# Mutating a minibinder against a Ceratobasidium lectin domain

The target was the jacalin-type lectin domain-containing protein of Ceratobasidium sp. AG-Ba.

Target sequence: MPQFGNTKVRLSAPIGGNRREDLMGTGYDDLDTYGHIIKFDHPITKLEIYHGALVDGIRVTYNTRNGPIEVMHGAQAHDYAPYVVELRGTEYIDRITGVWGRSMYDGQGDQVHEITFKIHDSNTGLDRHTQTMGNGSWMVPETRQDFLVTGKLAGFAGQADNQLGHVGLNMIQFYTEMS

Starting binder: GFELVEKIGLDDEEMDKLDRSLAHFRRQVKYGRKKKGLDPEEPELSEEERELLEKFLRNFVANVERKRREREQ

Predicted starting complex, target first:
Amino acid sequence: MPQFGNTKVRLSAPIGGNRREDLMGTGYDDLDTYGHIIKFDHPITKLEIYHGALVDGIRVTYNTRNGPIEVMHGAQAHDYAPYVVELRGTEYIDRITGVWGRSMYDGQGDQVHEITFKIHDSNTGLDRHTQTMGNGSWMVPETRQDFLVTGKLAGFAGQADNQLGHVGLNMIQFYTEMS
Amino acid sequence: GFELVEKIGLDDEEMDKLDRSLAHFRRQVKYGRKKKGLDPEEPELSEEERELLEKFLRNFVANVERKRREREQ
């Protein structure tokens, strides 16, 4: 169980994943890389979600003692602007839902087809949701798997490829804060 | 096909999802054609390409209608 100061975190099960060697992408773990400088009171200030048929990529802005650090995972969809989530100082993501499975294109392995974030504001006690990003209608229906991750989101890990092509995020995992 | 999409009338979010998916589909068609040594810019979809698009559109309409019903419950 990773720990950074007094903050303990849990890494989710993998969501997505390519089994074919040519679609593996590059592994990353943002808390392994940046966890020692992240301010866990408000670890993430902004997400930019690139999506189309899939969840193609995520740019995350971490709040660190060295200032904001932007980290990009996956590919940018060049035709459309990303969906932007800005988190106010009292806001955090406390639930992540979506679907993953095999794309109908050509069996490119398991990919993240939909993702939705729930945002909680600790000041007002109110919740808001993002739209659902990606498009599960491109998924082979019998391979559909729903996912639910609960807890205060603290960071990302996974496998991603920034090359242009038909592959979205290869695999994603979520770090959530343990109480 | 597209006739089903027209019948159900998409809101802005649903239309954005459709537009993003169709743009992605066109890129994937070109990529697949290049791998097969075919003309990536051929304006007519092949039978295989058309069948994939039609399957997506049917799934998309069904999913839109399902999500609308779930919101009303």
């Amino acid at each position: 169980m990773p720990q950074f100061g007094n903050t303990k975190v849990r890494l989710s099960a993998p969501i997505g994943g390519n089994r074919r060697e040519d679609l593996m992408g590059t592994g990353y773990d943002d808390l392994d890389t940046y966890g020692h400088i992240i301010k866990f009171d408000h670890p993430i200030t902004k997400l930019e979600i690139y999506h189309g048929a899939l969840v193609d990529g995520i740019r995350v802005t971490y709040n660190t003692r060295n200032g904001p650090i932007e980290v990009m995972h996956g590919a940018q969809a060049h035709d459309y602007a990303p969906y932007v989530v800005e988190l106010r100082g009292t806001e955090y993501i406390d639930r992540i839902t979506g679907v993953w499975g095999r794309s109908m294109y050509d069996g490119q392995g398991d990919q993240v087809h939909e993702i939705t974030f729930k945002i909680h504001d600790s000041n007002t006690g109110l919740d808001r949701h993002t739209q659902t990003m990606g498009n599960g209608s491109w998924m082979v229906p019998e391979t559909r798997q729903d996912f639910l991750v609960t807890g205060k989101l603290a960071g990302f890990a996974g496998q991603a490829d920034n090359q242009l092509g038909h592959v979205g995020l290869n695999m994603i995992q979520f770090y959530t804060e343990m109480s | 096909g597209f006739e089903l999409v027209e019948k159900i009338g998409l809101d802005d979010e649903e239309m954005d999802k459709l537009d993003r998916s169709l743009a992605h589909f066109r890129r994937q068609v070109k990529y697949g054609r290049k791998k097969k040594g075919l003309d990536p810019e051929e304006p007519e979809l092949s039978e295989e390409e058309r069948e994939l698009l039609e399957k997506f559109l049917r799934n998309f309409v069904a999913n839109v209608e399902r999500k609308r019903r779930e919101r009303e419950q």

All structures and binding effects described here were computed, not measured.

## Step 1: p.Ser21His/p.Leu52Phe

This pair was predicted to weaken binding greatly, and the variant could not be placed reliably on the target. Binder Ser21 had hydrogen-bonded to target Asn135 and Trp138, while binder Leu52 had rested against target Met104, Tyr105 and Trp138. Either new ring may have crowded that surface.

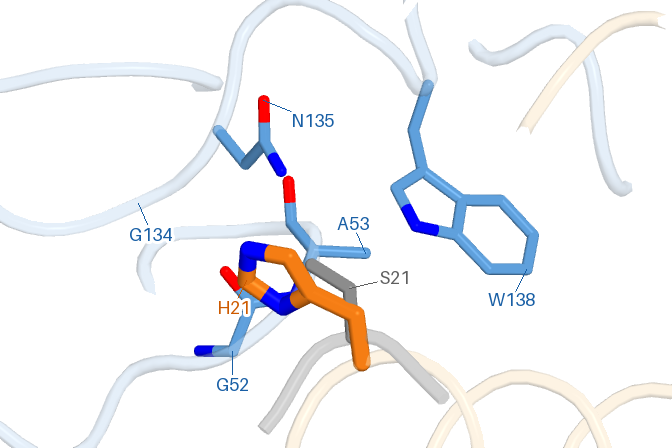
The p.Ser21His mutation near target Asn135 and Trp138, with the old side chain gray, the new one orange and target residues blue. In every panel, a dashed line is a polar contact in that particular model; a bond that most other predictions lack is treated as absent in the text.

## Step 2: p.Asp19Glu/p.Arg20Gln

The predicted effect was negative, with no dependable binding geometry. Binder Asp19 had made a backbone hydrogen bond to target Tyr80. Binder Arg20 had lain along target His51, Gly52 and Tyr80, hydrogen-bonding to the backbones of His51 and Ala81. Glutamine, shorter and with fewer donors, perhaps could not bridge them.

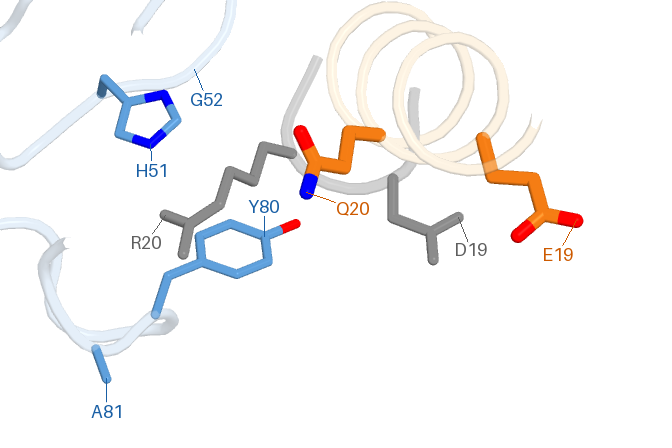
The p.Asp19Glu/p.Arg20Gln mutations beside target His51, Gly52, Tyr80 and Ala81.

## Step 3: p.His24Ala/p.Lys35Glu

These mutations gave a predicted gain and became the running best. Binder Ala24, in the second helix, touched target Ala53 as histidine had, while position 35 had no lasting contact before or after. Binder Gln28 lost its hydrogen bond to the backbone of target Gly165. A smaller residue may have let the helix settle better, but the contacts did not explain the gain.

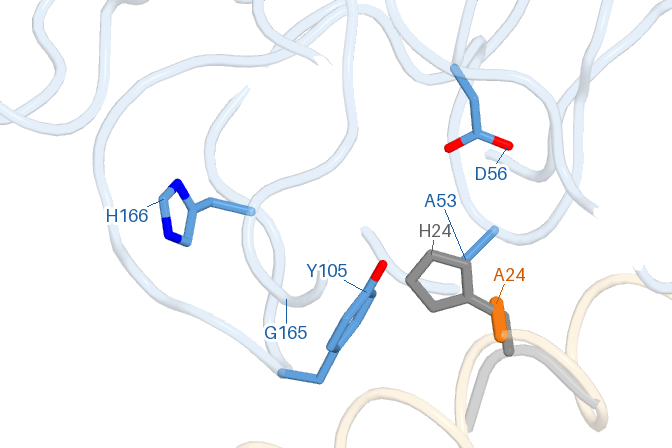
The p.His24Ala mutation near target Ala53, Tyr105 and Gly165.

## Step 4: p.Asp19Asn/p.Tyr31Arg

Predicted binding was essentially unchanged, so the running best stayed. Binder Asp19 had leaned on target Tyr80, and binder Tyr31 on target His166. Neither replacement held a contact, suggesting that these interactions contributed little.

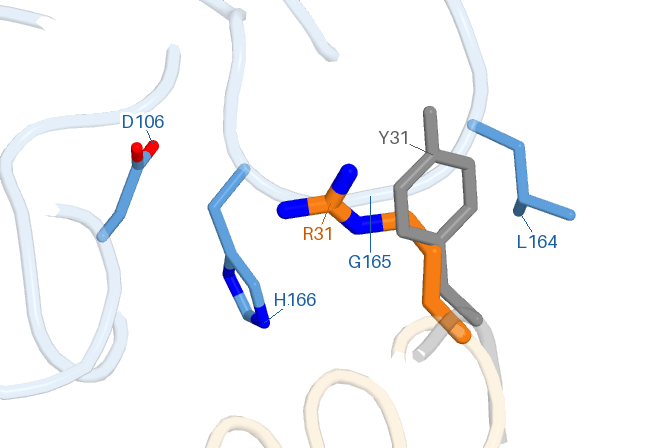
The p.Tyr31Arg mutation near target Gly165 and His166.

## Step 5: p.Phe25Leu/p.Phe60Leu

This variant was expected to be a weaker binder. Binder Leu25 still met target Trp138, but Leu60, in the third helix, only grazed target Ser137, where phenylalanine had covered Asn135 and Ser137. Binder Ala24 also lost target Ala53. Leucine probably offered too little flat surface at one or both sites.

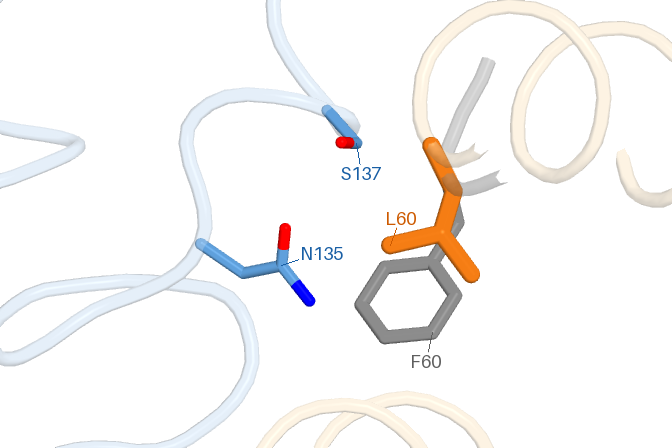
The p.Phe60Leu mutation beside target Asn135 and Ser137.

## Step 6: p.Glu13Lys/p.Phe56Tyr

A large predicted loss followed. Binder Lys13 gave up glutamate's contact with target Gln131. Binder Tyr56 stayed against target Ser137 and Trp138, but hydrogen-bonded to Asn135 instead of packing against it. Binder Lys17 lost target Thr132, and binder Phe60 lost target Asn135. The charge reversal or the added hydroxyl may have disturbed the fit, which the new bond did not offset.

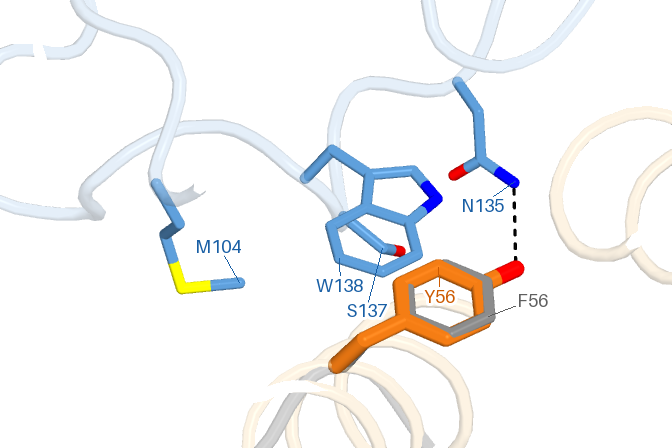
The p.Phe56Tyr mutation among target Asn135, Ser137 and Trp138.

## Step 7: p.Arg27Ala/p.Leu52Met

The predicted effect was roughly neutral, and neither mutation was kept. Binder Ala27 lost arginine's salt bridge to target Asp79 and merely brushed Ala77. Binder Met52 retained target Tyr105 and Trp138 but lost Met104, while binder Gln28 regained its bond to target Gly165. The salt bridge was either dispensable or compensated.

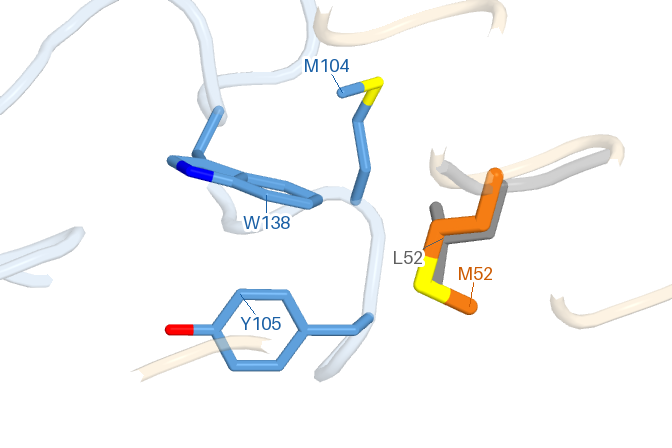
The p.Leu52Met mutation near target Met104, Tyr105 and Trp138.

## Step 8: p.Arg20Ile/p.Ser21Tyr

Binding was predicted to weaken sharply, and no trustworthy complex emerged. Binder Ile20 had no side-chain donors for the backbones of target His51 and Ala81. Binder Tyr21 was probably too large for serine's place beside target Asn135 and Trp138.

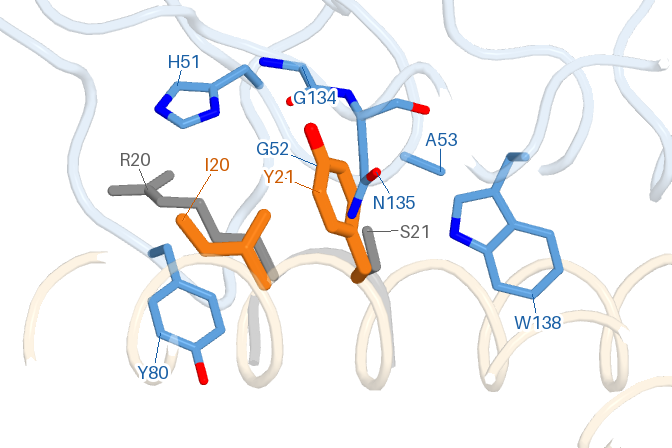
The p.Arg20Ile/p.Ser21Tyr mutations, overlaid on the earlier design's pose, near target His51, Tyr80, Asn135 and Trp138.

## Step 9: p.Asp19Ser/p.Arg20Ile/p.Phe56Leu/p.Asn63Asp

The predicted effect was strongly negative, leaving the binder's position uncertain. Binder residues 19 and 20 had both touched target Tyr80, and isoleucine again removed arginine's donors. Binder Leu56 lacked the ring that had covered target Trp138, and Asp63 put a charge where asparagine had hydrogen-bonded to target Ser137. No single cause could be separated.

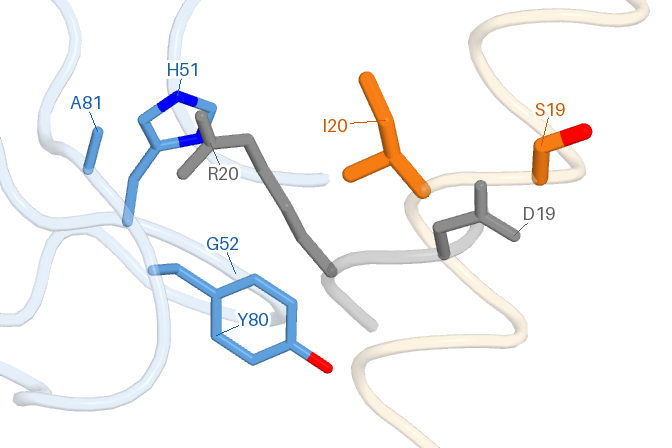
The p.Asp19Ser/p.Arg20Ile mutations beside target His51, Tyr80 and Ala81.

## Step 10: p.Ala23Ser/p.Phe25Tyr/p.Phe56Asn/p.Phe60Leu

This combination was expected to be a much weaker binder and had no convincing placement. Binder Ala23 had touched target Tyr80, and the three phenylalanines had together covered target Asn135, Ser137 and Trp138. Every replacement was more polar or smaller, which plausibly eroded the hydrophobic packing.

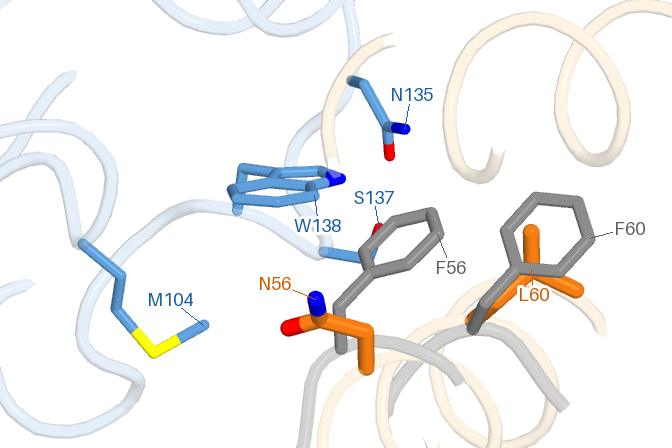
The p.Phe56Asn/p.Phe60Leu mutations near target Asn135, Ser137 and Trp138.

## Step 11: p.Glu13Lys/p.Asp16Gly/p.Ser21Val/p.Gln28Arg

The predicted loss was large, and the arrangement of the complex was unresolved. Binder Glu13 and, marginally, Asp16 had touched target Gln131, while binder Gln28 had met target Tyr105. Although fairly small, binder Val21 lacked serine's hydrogen-bonding hydroxyl. Glycine may also have destabilized the helix.

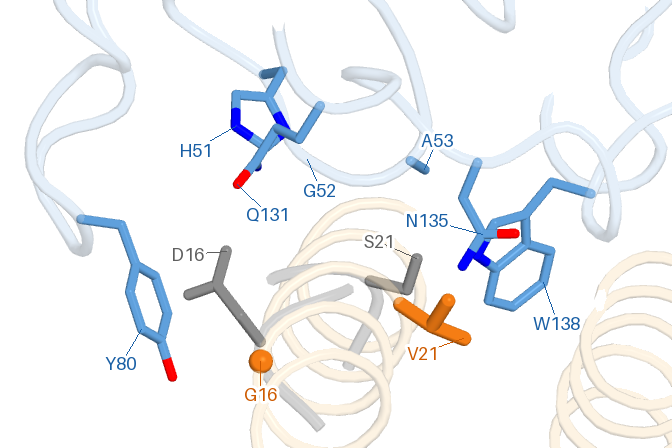
The p.Asp16Gly/p.Ser21Val mutations, superimposed on the earlier design's pose, near target Gln131, Asn135 and Trp138.

## Step 12: p.Lys17Arg/p.Tyr31Asp/p.Lys55Tyr/p.Phe56Leu

These mutations were predicted to weaken binding substantially, without a credible bound structure. Binder Lys17, Tyr31 and Lys55 had touched target Thr132, His166 and Met104, respectively. Losing binder Phe56's ring against target Trp138 was one plausible cause, though not an isolated one.

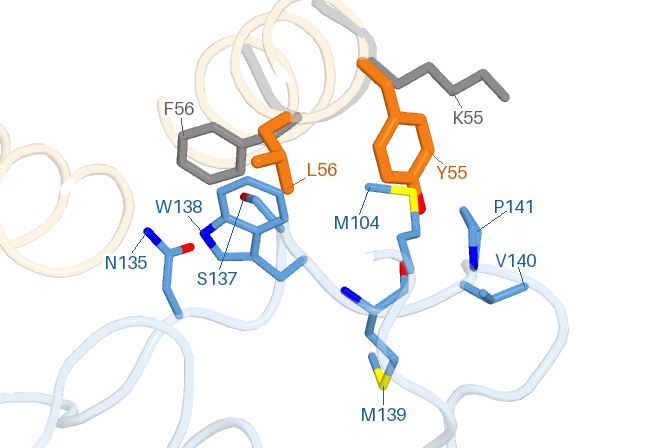
The p.Lys55Tyr/p.Phe56Leu mutations, laid onto the earlier design's pose, near target Met104, Ser137 and Trp138.

## Step 13: p.Ser21Gln/p.Gln28Phe/p.Phe56Trp/p.Phe60Asn

The outcome was a steep predicted loss with no reliable docking position. Binder Gln21 and Trp56 both added bulk beside target Trp138, possibly overfilling the space. Binder Phe28 introduced a ring where glutamine had met target Tyr105, and Asn60 removed one from target Asn135 and Ser137.

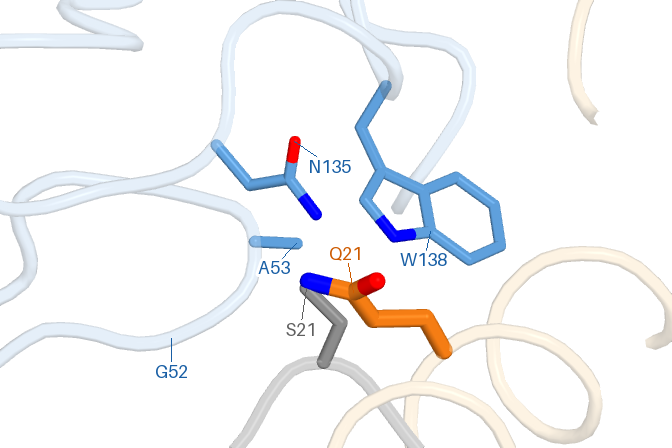
The p.Ser21Gln mutation beside target Asn135 and Trp138.

## Step 14: p.Asp12Glu/p.Lys17Gln/p.Gln28Met/p.Gly32Gln

This set was predicted to strengthen binding and became the running best. Binder Gln17 hydrogen-bonded to the backbone of target Gly134, replacing lysine's contact with Thr132. Binder Met28 kept the packing against target Tyr105, Gln32 skimmed target Tyr105 and Asp106, and position 12 still had no persistent partner.

Elsewhere, binder Glu13 and Asp16 gained hydrogen bonds to the target's Thr132 backbone and Gln131, respectively, and binder Ala24 reached target Gly52. The helix seemingly sat more closely, perhaps stabilized by replacing glycine, but no mutation could be credited alone.

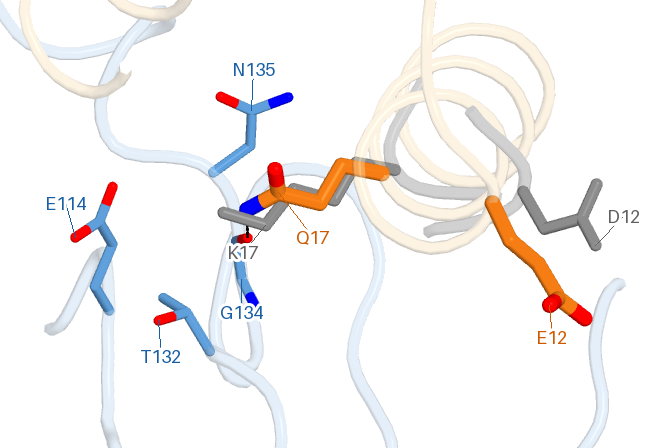
The p.Asp12Glu/p.Lys17Gln mutations with target Thr132, Gly134 and Asn135.

## Step 15: p.Ala24Ser/p.Met28Ile/p.Gln32Arg/p.Lys55Gln

The predicted effect was negative, so the running best stood. Binder Ser24 hydrogen-bonded to the backbone of target Ala53 but lost alanine's contacts with target Gly52 and Tyr105. Binder Ile28 and Gln55 kept target Tyr105 and Met104, respectively, and Arg32 bonded to Tyr105's backbone. However, binder Arg27 lost a hydrogen bond to target Tyr80, and binder Leu52 lost target Trp138. The new bonds apparently did not repay the looser fit.

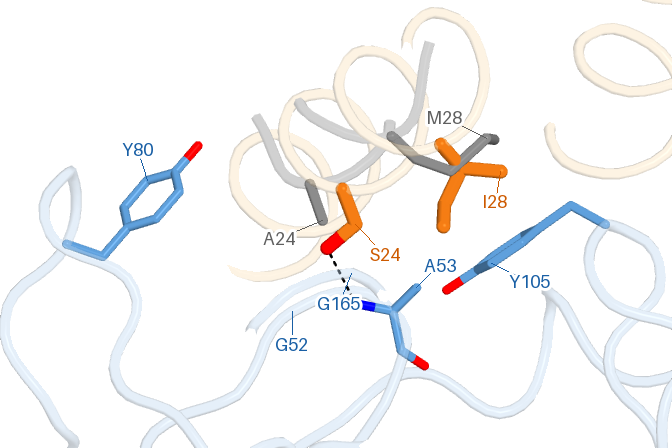
The p.Ala24Ser/p.Met28Ile mutations near target Gly52, Ala53 and Tyr105.

## The final design

The overall best, from step 14, carried p.Asp12Glu/p.Lys17Gln/p.His24Ala/p.Gln28Met/p.Gly32Gln/p.Lys35Glu. It had a confidently modelled interface and was expected to be a much stronger binder than the start.

Final binder: GFELVEKIGLDEEEMDQLDRSLAAFRRMVKYQRKEKGLDPEEPELSEEERELLEKFLRNFVANVERKRREREQ

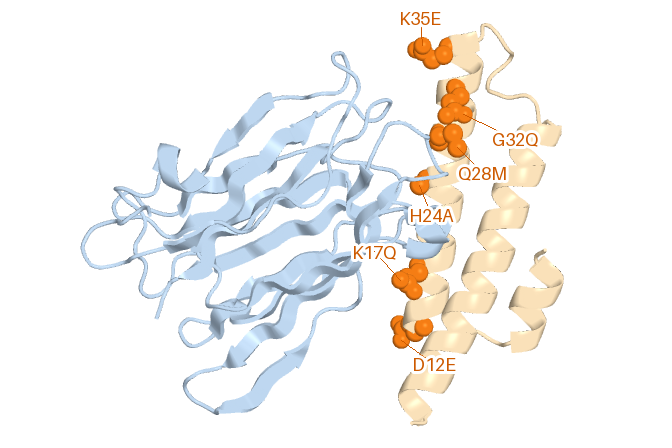
The final complex, with the target pale blue, the binder pale orange and side chains differing from the start as orange spheres.

## What the predictions favored

Around target Asn135, Ser137 and Trp138, the predictions favored a small hydrogen-bonding serine at binder position 21 and phenylalanines at 25, 56 and 60. Beside target His51, Tyr80 and Ala81, they favored the reach and donors of binder Arg20. Every replacement at these positions accompanied a predicted loss, though always alongside other mutations.

The best design also placed a compact alanine at binder position 24 and methionine at 28 against target Tyr105, with polar residues at 13, 16 and 17 bonding to the target strand region from Gln131 to Gly134. Binder positions 19, 27 and 31 appeared more tolerant.

The predictions argued against enlarging Ser21 or removing its hydroxyl, shortening Arg20, altering the phenylalanines, and trading close packing for an extra hydrogen bond.